Mutating a minibinder against a DUF4440 domain-containing protein

A phenylalanine projected from a helix in the middle of the chosen site, flanked by small side chains and with an arginine two turns away. The site belonged to a DUF4440 domain-containing protein from Actinomycetes, and the binder was a helical protein of 91 residues. Every structure and verdict here reflects how a computer model saw the interface, and none was measured in a laboratory.

Target sequence: MLQQPEDVVTAWEDAWNRADADALAGLFAEDAEFVNVVGLWWHDRARIRLSHAFGFSTIFPDSVITMGAPRVRMVGEGAATVHSKWHLRGQVSPDGEPAGEREGIFIFVLERRGDGWITVAAQNTDIVPGTQTHINTADSRSSVYYGPAT

Starting binder: MTRREKIRSVLRDMLAHYVDMRLNPGVSAADAQEYLNYLLGIAQNKSPREIMFEAIALEIRARETEASREVLREVLEEVREVEAAANRAAQ

A model of the two together, with the target as the first chain:
């Protein structure tokens, strides 16, 4: 059990960098909710574990994540949100080719359980520099910039 | 363990979880379908799809009940349909 809400960030980094899906999923309640960067939505610890085990075996076999300084907000006495940026290198494409580095932002939602904390929800979002939103066409999605409002 | 063997092992665990969902009366059909859609999303890519065929075959041979084998045969047919669609798009 985490001692402070912000400890989730260090624990996530450590579990990810060991490719330890059990340790990573252990940060979550059994019925936790997880949304990945493309909107895949996992509704319990078992699916969170299995999806990350798959990721460590295929997408991120030798990846390194660096988590940024946590930004913590208490929500009453029994809950907290923790935002942290992340930077990732070492992703591989479906064909096994090296992929470029990525950055994003996690939010973790933590619930107090006794003298500790457990994650009940998390959501991940990629940072796509120079863009404001997505646009779909018949064959593709892309990230776009509509120009600044001066 | 090779990278292919690691991938196959994880895919077997994912398939086993799907079987458990399908055979658990407490799991809604919608929830089980959502997880199947996730598995089929993985199968969109050729390399994971080929390993998934291997994983399904191994898991069918490991199952002791016809009910669990039938669930896995349904997954096999769905993955075959993903493959057929991919082949048509490449023509």
């Amino acid at each position: 059990m985490l001692q402070q809400p912000e400890d989730v960030v260090t624990a996530w980094e450590d579990a990810w960098n060991r490719a330890d899906a059990d340790a990573l999923a252990g940060l979550f309640a059994e019925d936790a909710e997880f949304v990945n960067v493309v909107g895949l939505w996992w509704h319990d610890r078992a699916r969170i574990r299995l999806s990350h085990a798959f990721g460590f075996s295929t997408i991120f076999p030798d990846s390194v994540i660096t988590m940024g300084a946590p930004r913590v907000r208490m929500v009453g006495e029994g809950a907290a949100t923790v935002h942290s940026k992340w930077h990732l290198r070492g992703q591989v494409s479906p064909d096994g080719e090296p992929a470029g580095e990525r950055e994003g932002i996690f939010i973790f939602v933590l619930e107090r359980r006794g003298d500790g904390w457990i994650t009940v929800a998390a959501q991940n979002t990629d940072i796509v520099p120079g863009t404001q939103t997505h646009i779909n066409t018949a064959d593709s999605r892309s990230s776009v910039y509509y120009g600044p409002a001066t | 363990m090779t990278r292919r063997e690691k991938i196959r092992s994880v895919l077997r665990d994912m398939l086993a979880h799907y079987v458990d969902m399908r055979l658990n009366p407490g799991v809604s059909a919608a929830d089980a379908q959502e997880y199947l859609n996730y598995l089929l999303g993985i199968a969109q890519n050729k390399s994971p799809r080929e390993i998934m065929f291997e994983a399904i075959a191994l898991e069918i041979r490991a199952r002791e009940t016809e009910a669990s084998r039938e669930v896995l045969r349904e997954v096999l047919e769905e993955v075959r349909e993903v493959e057929a669609a991919a082949n048509r798009a490449a023509q």

That phenylalanine, the target's Phe54, met the binder's Val10, Leu11, Met14 and Ile42. The binder's first helix ran along the target from Leu50 to Asp62, while its second reached Leu40, Trp42, His43 and Arg47. Each variant was compared with the template, the best design up to that point.

1. The mutation p.Pro48Leu replaced a proline in the binder's third helix that had no steady contact with the target. The modelled interface improved, and this variant became the template. Leu48 packed against the target's Phe54, so the longer hydrophobic side chain probably helped by covering more of the ring.

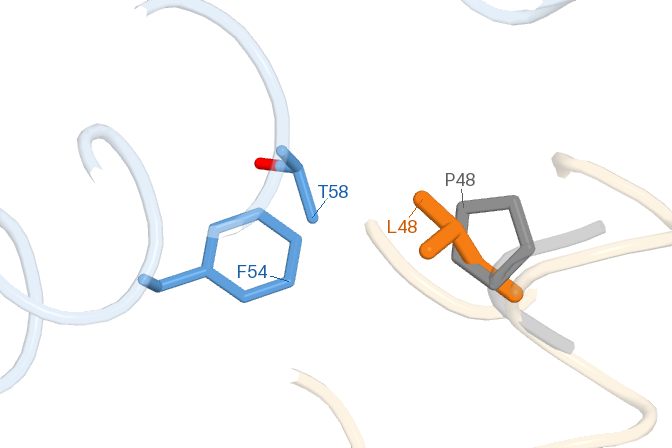
The p.Pro48Leu mutation near the target's Phe54 and Thr58, with the old side chain gray, the new one orange and target residues blue. Only one of the repeated predictions is pictured each time, with dashes for its possible hydrogen bonds; a bond that most other predictions lack is treated as absent in the text.

2. In the binder's first helix, Arg3 lay against the target's Pro61 and formed a salt bridge with Asp62. Exchanging it through p.Arg3Leu was predicted to destabilize the complex greatly. Leucine only grazed the target's Ser57, apparently lacking the reach and polar tip needed here.

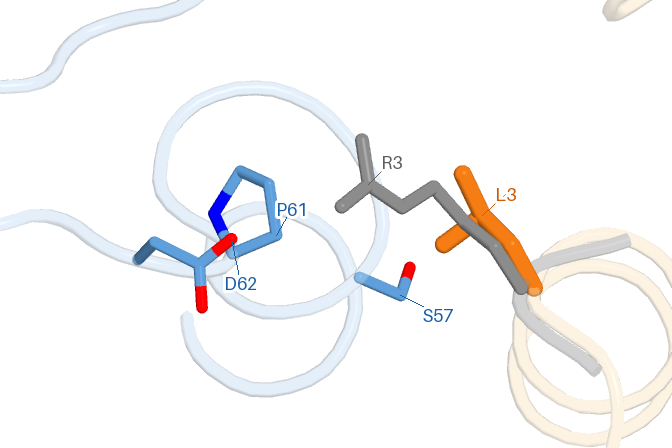
The p.Arg3Leu mutation with the target's Ser57, Pro61 and Asp62.

3. With p.Val10Ile, a first-helix side chain resting on the target's Ala53 and Phe54 grew by a methylene group. The variant was level with the template by the score and was not kept. Isoleucine touched the same residues. The binder's Met21 reached target Arg47, and binder Arg3 traded its salt bridge for backbone hydrogen bonds to target Ser57 and Thr58, with no net benefit.

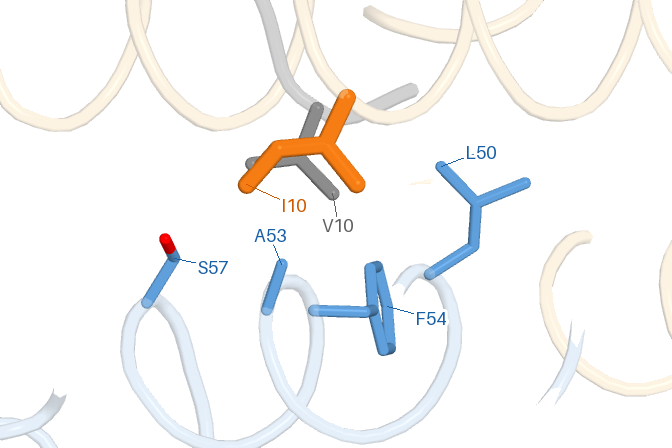
The p.Val10Ile mutation with the target's Leu50, Ala53, Phe54 and Ser57.

4. Asp31, in the binder's second helix, formed a salt bridge with the target's Arg47 until p.Asp31Tyr replaced it. This variant underperformed badly in silico. Tyrosine packed against target His43 and hydrogen-bonded to its backbone, but the binder's Glu34, Tyr38 and Leu48 lost their contacts with His43, Trp42 and Phe54, respectively. The bulky ring probably disturbed the fit as well as removing the charge.

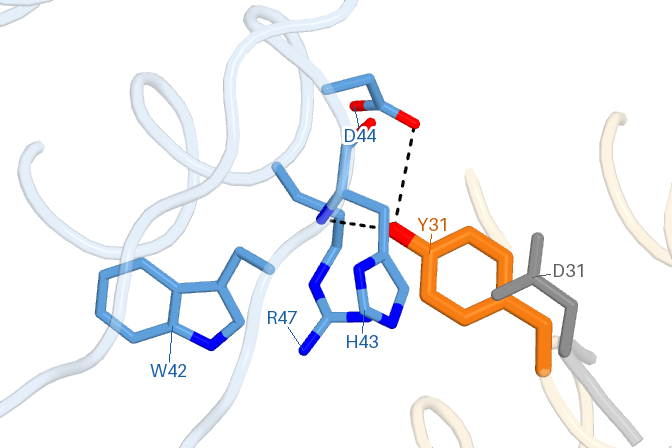
The p.Asp31Tyr mutation with the target's Trp42, His43, Asp44 and Arg47.

5. The p.Met14Lys variant altered a first-helix methionine nestled against the target's Leu50 and Phe54. The modelled interface deteriorated sharply. Lys14 could not be placed with confidence, so its contacts were unknown, but burying a charge against hydrophobic side chains would be expected to be costly.

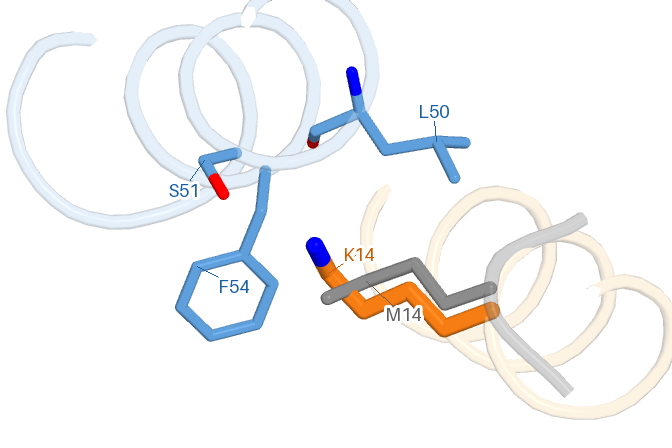
The p.Met14Lys mutation with the target's Leu50, Ser51 and Phe54.

6. The binder's Glu34, on the second helix, made a hydrogen bond to His43 in a target loop. The change p.Glu34Leu was predicted to be very harmful. Leucine, which cannot make that bond, merely brushed the histidine, suggesting that a polar partner mattered. The binder's Arg3 also swapped its salt bridge for the target's Thr58 backbone.

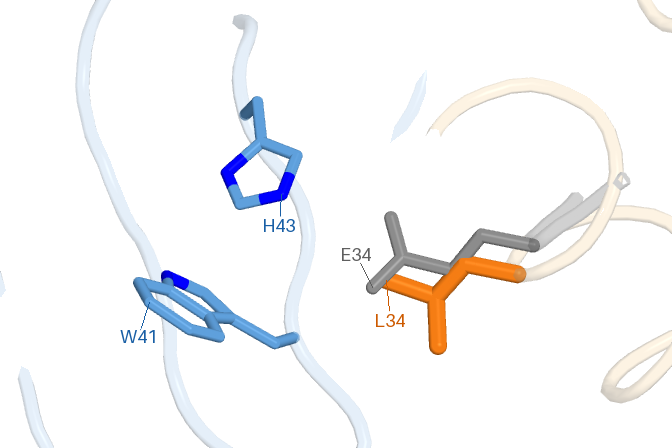
The p.Glu34Leu mutation with the target's Trp41 and His43.

7. Lys6 of the binder's first helix had no consistent target partner, and p.Lys6Arg preserved its charge. The mutation was predicted to be harmless but no help, so the template stood. Arginine scarcely reached the target's Ser57, as might be expected of a peripheral position. Binder Arg3 moved from target Pro61 and Asp62 to the Thr58 backbone, suggesting that its original salt bridge was replaceable.

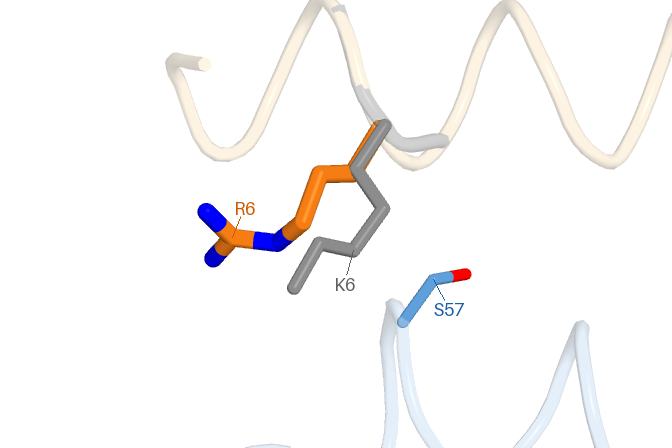
The p.Lys6Arg mutation with the target's Ser57.

8. In p.Asp31Gln, a neutral amide replaced the binder acid paired with the target's Arg47. The result was inferior by the score. Glutamine found no lasting contact, which suggested that polarity without negative charge was insufficient here.

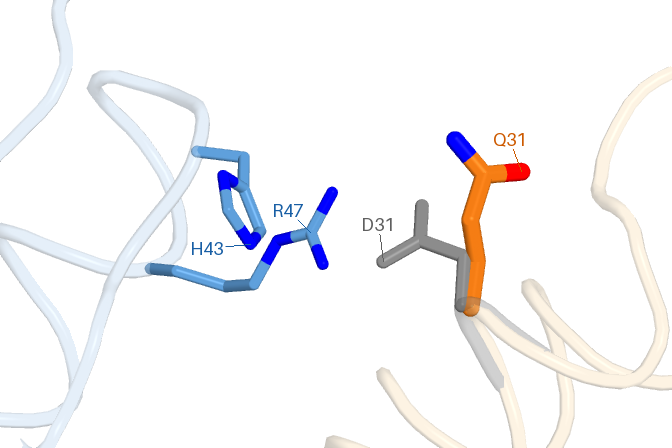
The p.Asp31Gln mutation with the target's His43 and Arg47.

9. The binder's Ile42 leaned on the target's Phe54 from the second helix, and p.Ile42Leu substituted its isomer. The variant underperformed in silico. Leucine still touched Phe54, while binder Arg3 left target Pro61 and Asp62 for the backbone of Ser57 and Thr58. Similar Arg3 shifts had been tolerated, so the contacts did not explain the loss; side-chain shape may have mattered.

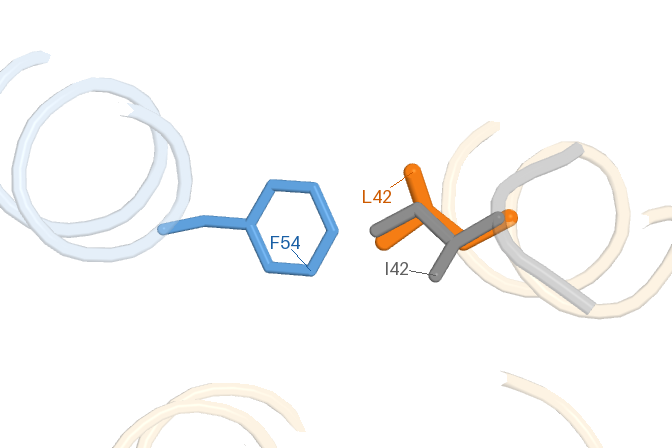
The p.Ile42Leu mutation with the target's Phe54.

10. The mutation p.Met14Trp put a large aromatic group where the binder's methionine had met target Leu50 and Phe54. It was predicted to destabilize the complex severely. Tryptophan lay against the target's Arg47, Leu50 and Ser51 but missed Phe54. Binder Glu34 lost its bond to target His43, and binder Arg3 again moved to the Thr58 backbone. The rigid ring was probably too large for the space.

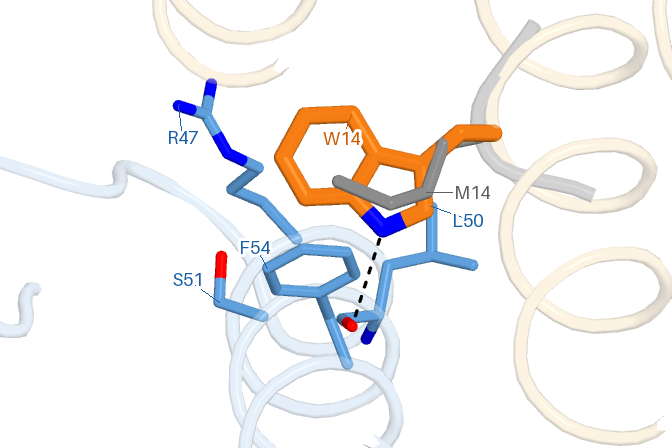
The p.Met14Trp mutation with the target's Arg47, Leu50, Ser51 and Phe54.

11. Through p.Asp31Glu, the binder acid bridged to the target's Arg47 became longer. The modelled interface was about as good as before, and aspartate was retained. Glutamate kept the salt bridge and also packed against the arginine. Set beside the similarly sized glutamine, it pointed to charge mattering more than length.

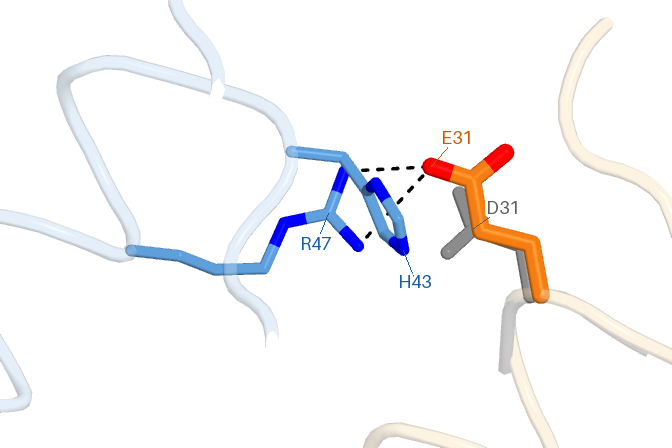
The p.Asp31Glu mutation with the target's His43 and Arg47.

12. The p.Arg3Tyr variant replaced the binder arginine that reached target Pro61 and Asp62. By the score, it was far inferior. Tyrosine only skimmed the target's Ser57 and Thr58. Like leucine, it seemed unable to stand in for a flexible, charged hydrogen-bond donor.

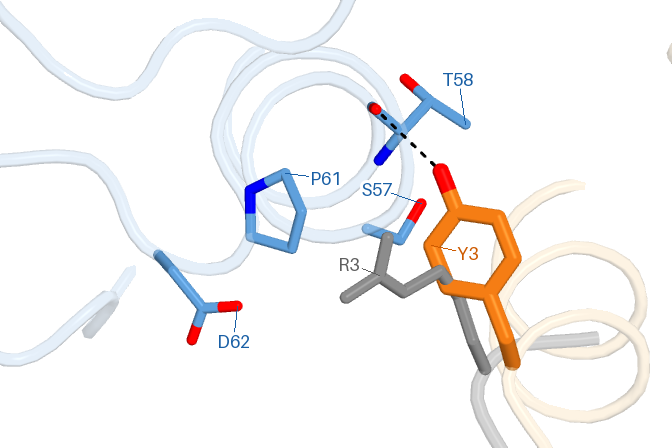
The p.Arg3Tyr mutation with the target's Ser57, Thr58, Pro61 and Asp62.

13. With p.Glu34Pro, proline replaced the binder's hydrogen-bond partner for target His43. The modelled interface deteriorated greatly. Pro34 made no stable contact, binder Leu48 came off target Phe54, and binder Arg3 shifted to the Thr58 backbone. Beyond losing the bond, as leucine had, proline may have distorted the second helix.

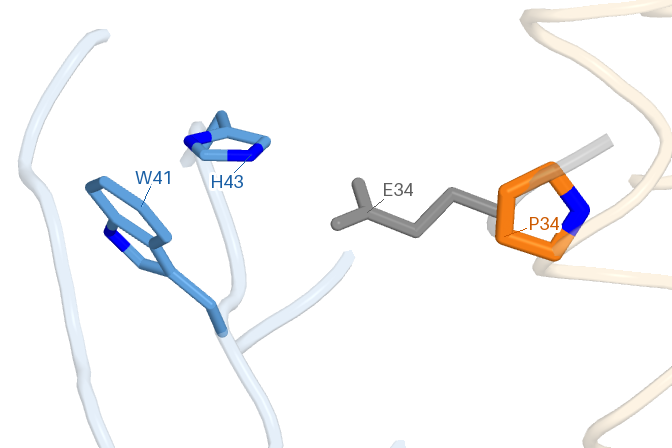
The p.Glu34Pro mutation with the target's Trp41 and His43.

14. The binder's Met14, seated on target Leu50 and Phe54, was next changed by p.Met14Arg. This was predicted to be highly harmful. As with lysine, the placement was too uncertain to assign contacts, and a charge in this nonpolar patch was the likely problem.

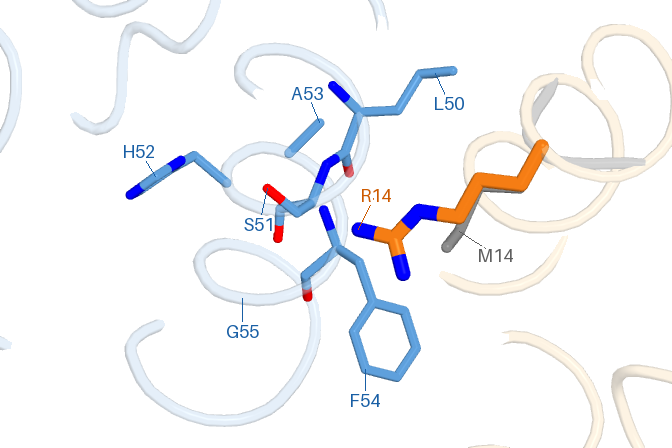
The p.Met14Arg variant laid onto the earlier design's pose, with the target's Leu50, Ser51, His52, Ala53, Phe54 and Gly55.

15. Tyr35 on the binder's second helix rested against the target's Arg47, and p.Tyr35Gln removed its ring. The variant underperformed the template in silico. Glutamine still touched the arginine, but presumably offered less than an aromatic face, which can provide broad packing and cation–π attraction.

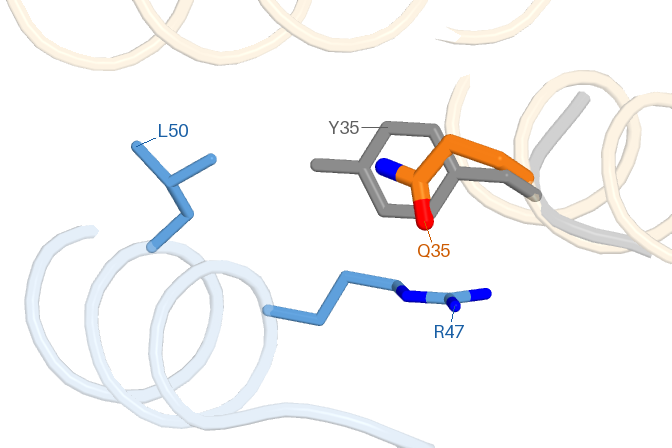
The p.Tyr35Gln mutation with the target's Arg47 and Leu50.

16. The mutation p.Val10Thr swapped a methyl for a hydroxyl on the binder residue touching target Ala53 and Phe54. It was predicted to stabilize the complex and was adopted into the template. Threonine kept that packing and added a hydrogen bond to target Ser57, a plausible advantage over valine and isoleucine. Binder Arg3 left target Pro61 and Asp62 for the backbone of Thr58 and Pro94, and binder Ser47 bonded to target Asp95, which may also have contributed.

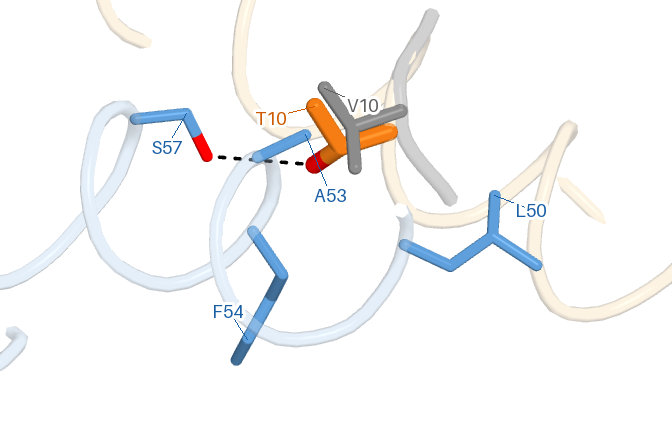
The p.Val10Thr mutation with the target's Leu50, Ala53, Phe54 and Ser57.

17. That third-helix serine, now hydrogen-bonded to the target's Asp95, was replaced in p.Ser47Phe. The variant outperformed the template in silico and took its place. Phenylalanine gave up the bond and packed against the target's Pro94. Aromatic rings pair well with proline, and this contact was probably worth more than an exposed hydrogen bond.

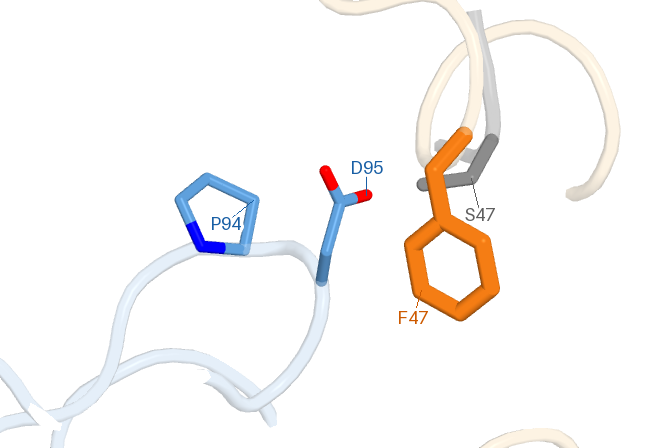
The p.Ser47Phe mutation with the target's Pro94 and Asp95.

18. The change p.Ile7Val shortened a first-helix residue lying on the target's Ser57 and Thr58. It was far inferior by the score. Valine kept both partners, and binder Tyr38 picked up a contact with target Ser51, so the contacts did not account for the drop. The smaller side chain may have packed more loosely.

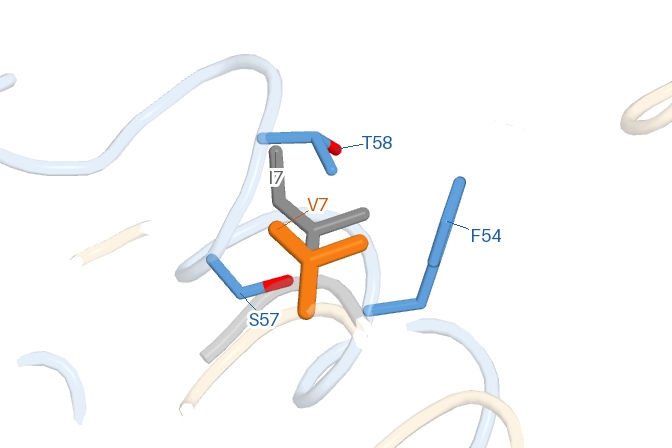
The p.Ile7Val mutation with the target's Phe54, Ser57 and Thr58.

The best design was variant 17, which combined p.Pro48Leu, p.Val10Thr and p.Ser47Phe. It was far superior to the starting binder by the score, and its interface was predicted with confidence.

Final binder: MTRREKIRSTLRDMLAHYVDMRLNPGVSAADAQEYLNYLLGIAQNKFLREIMFEAIALEIRARETEASREVLREVLEEVREVEAAANRAAQ

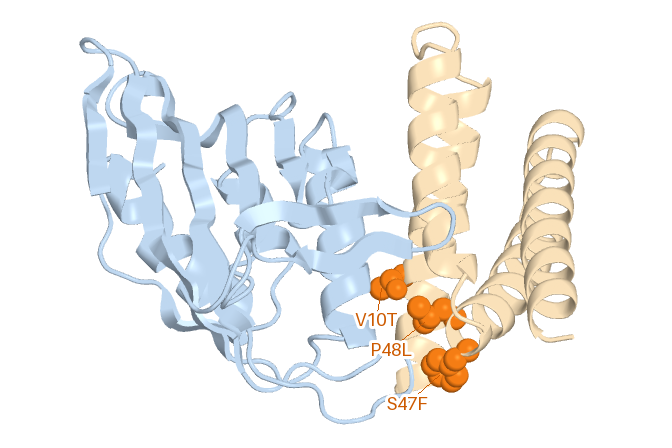
The final complex, with the target pale blue, the binder pale orange and side chains that differ from the start as orange spheres.

Against this target, the predictions favored a close nonpolar enclosure of Phe54, supplied by the binder's Leu11, Met14, Ile42 and Leu48. They also favored threonine at binder position 10, able both to pack there and to bond to target Ser57, and isoleucine at position 7. The target's Pro94 offered further surface, best met among the variants tried by an aromatic ring at binder position 47, alongside Asn45 and Leu48.

Around that center, the predictions preferred an acid at binder position 31 and an aromatic ring at 35 for the target's Arg47, and a hydrogen-bonding glutamate at 34 for His43. Binder Tyr38 covered target Leu40 and Trp42 but was never varied. Arginine was favored at binder position 3, where it finally bonded to the backbone of target Thr58, Ser93 and Pro94. The changes to avoid in the binder, by these predictions, were positive charge or a bulky ring at 14, uncharged replacements at 3, 31 and 34, loss of the ring at 35, and even the conservative swaps to valine at 7 and leucine at 42.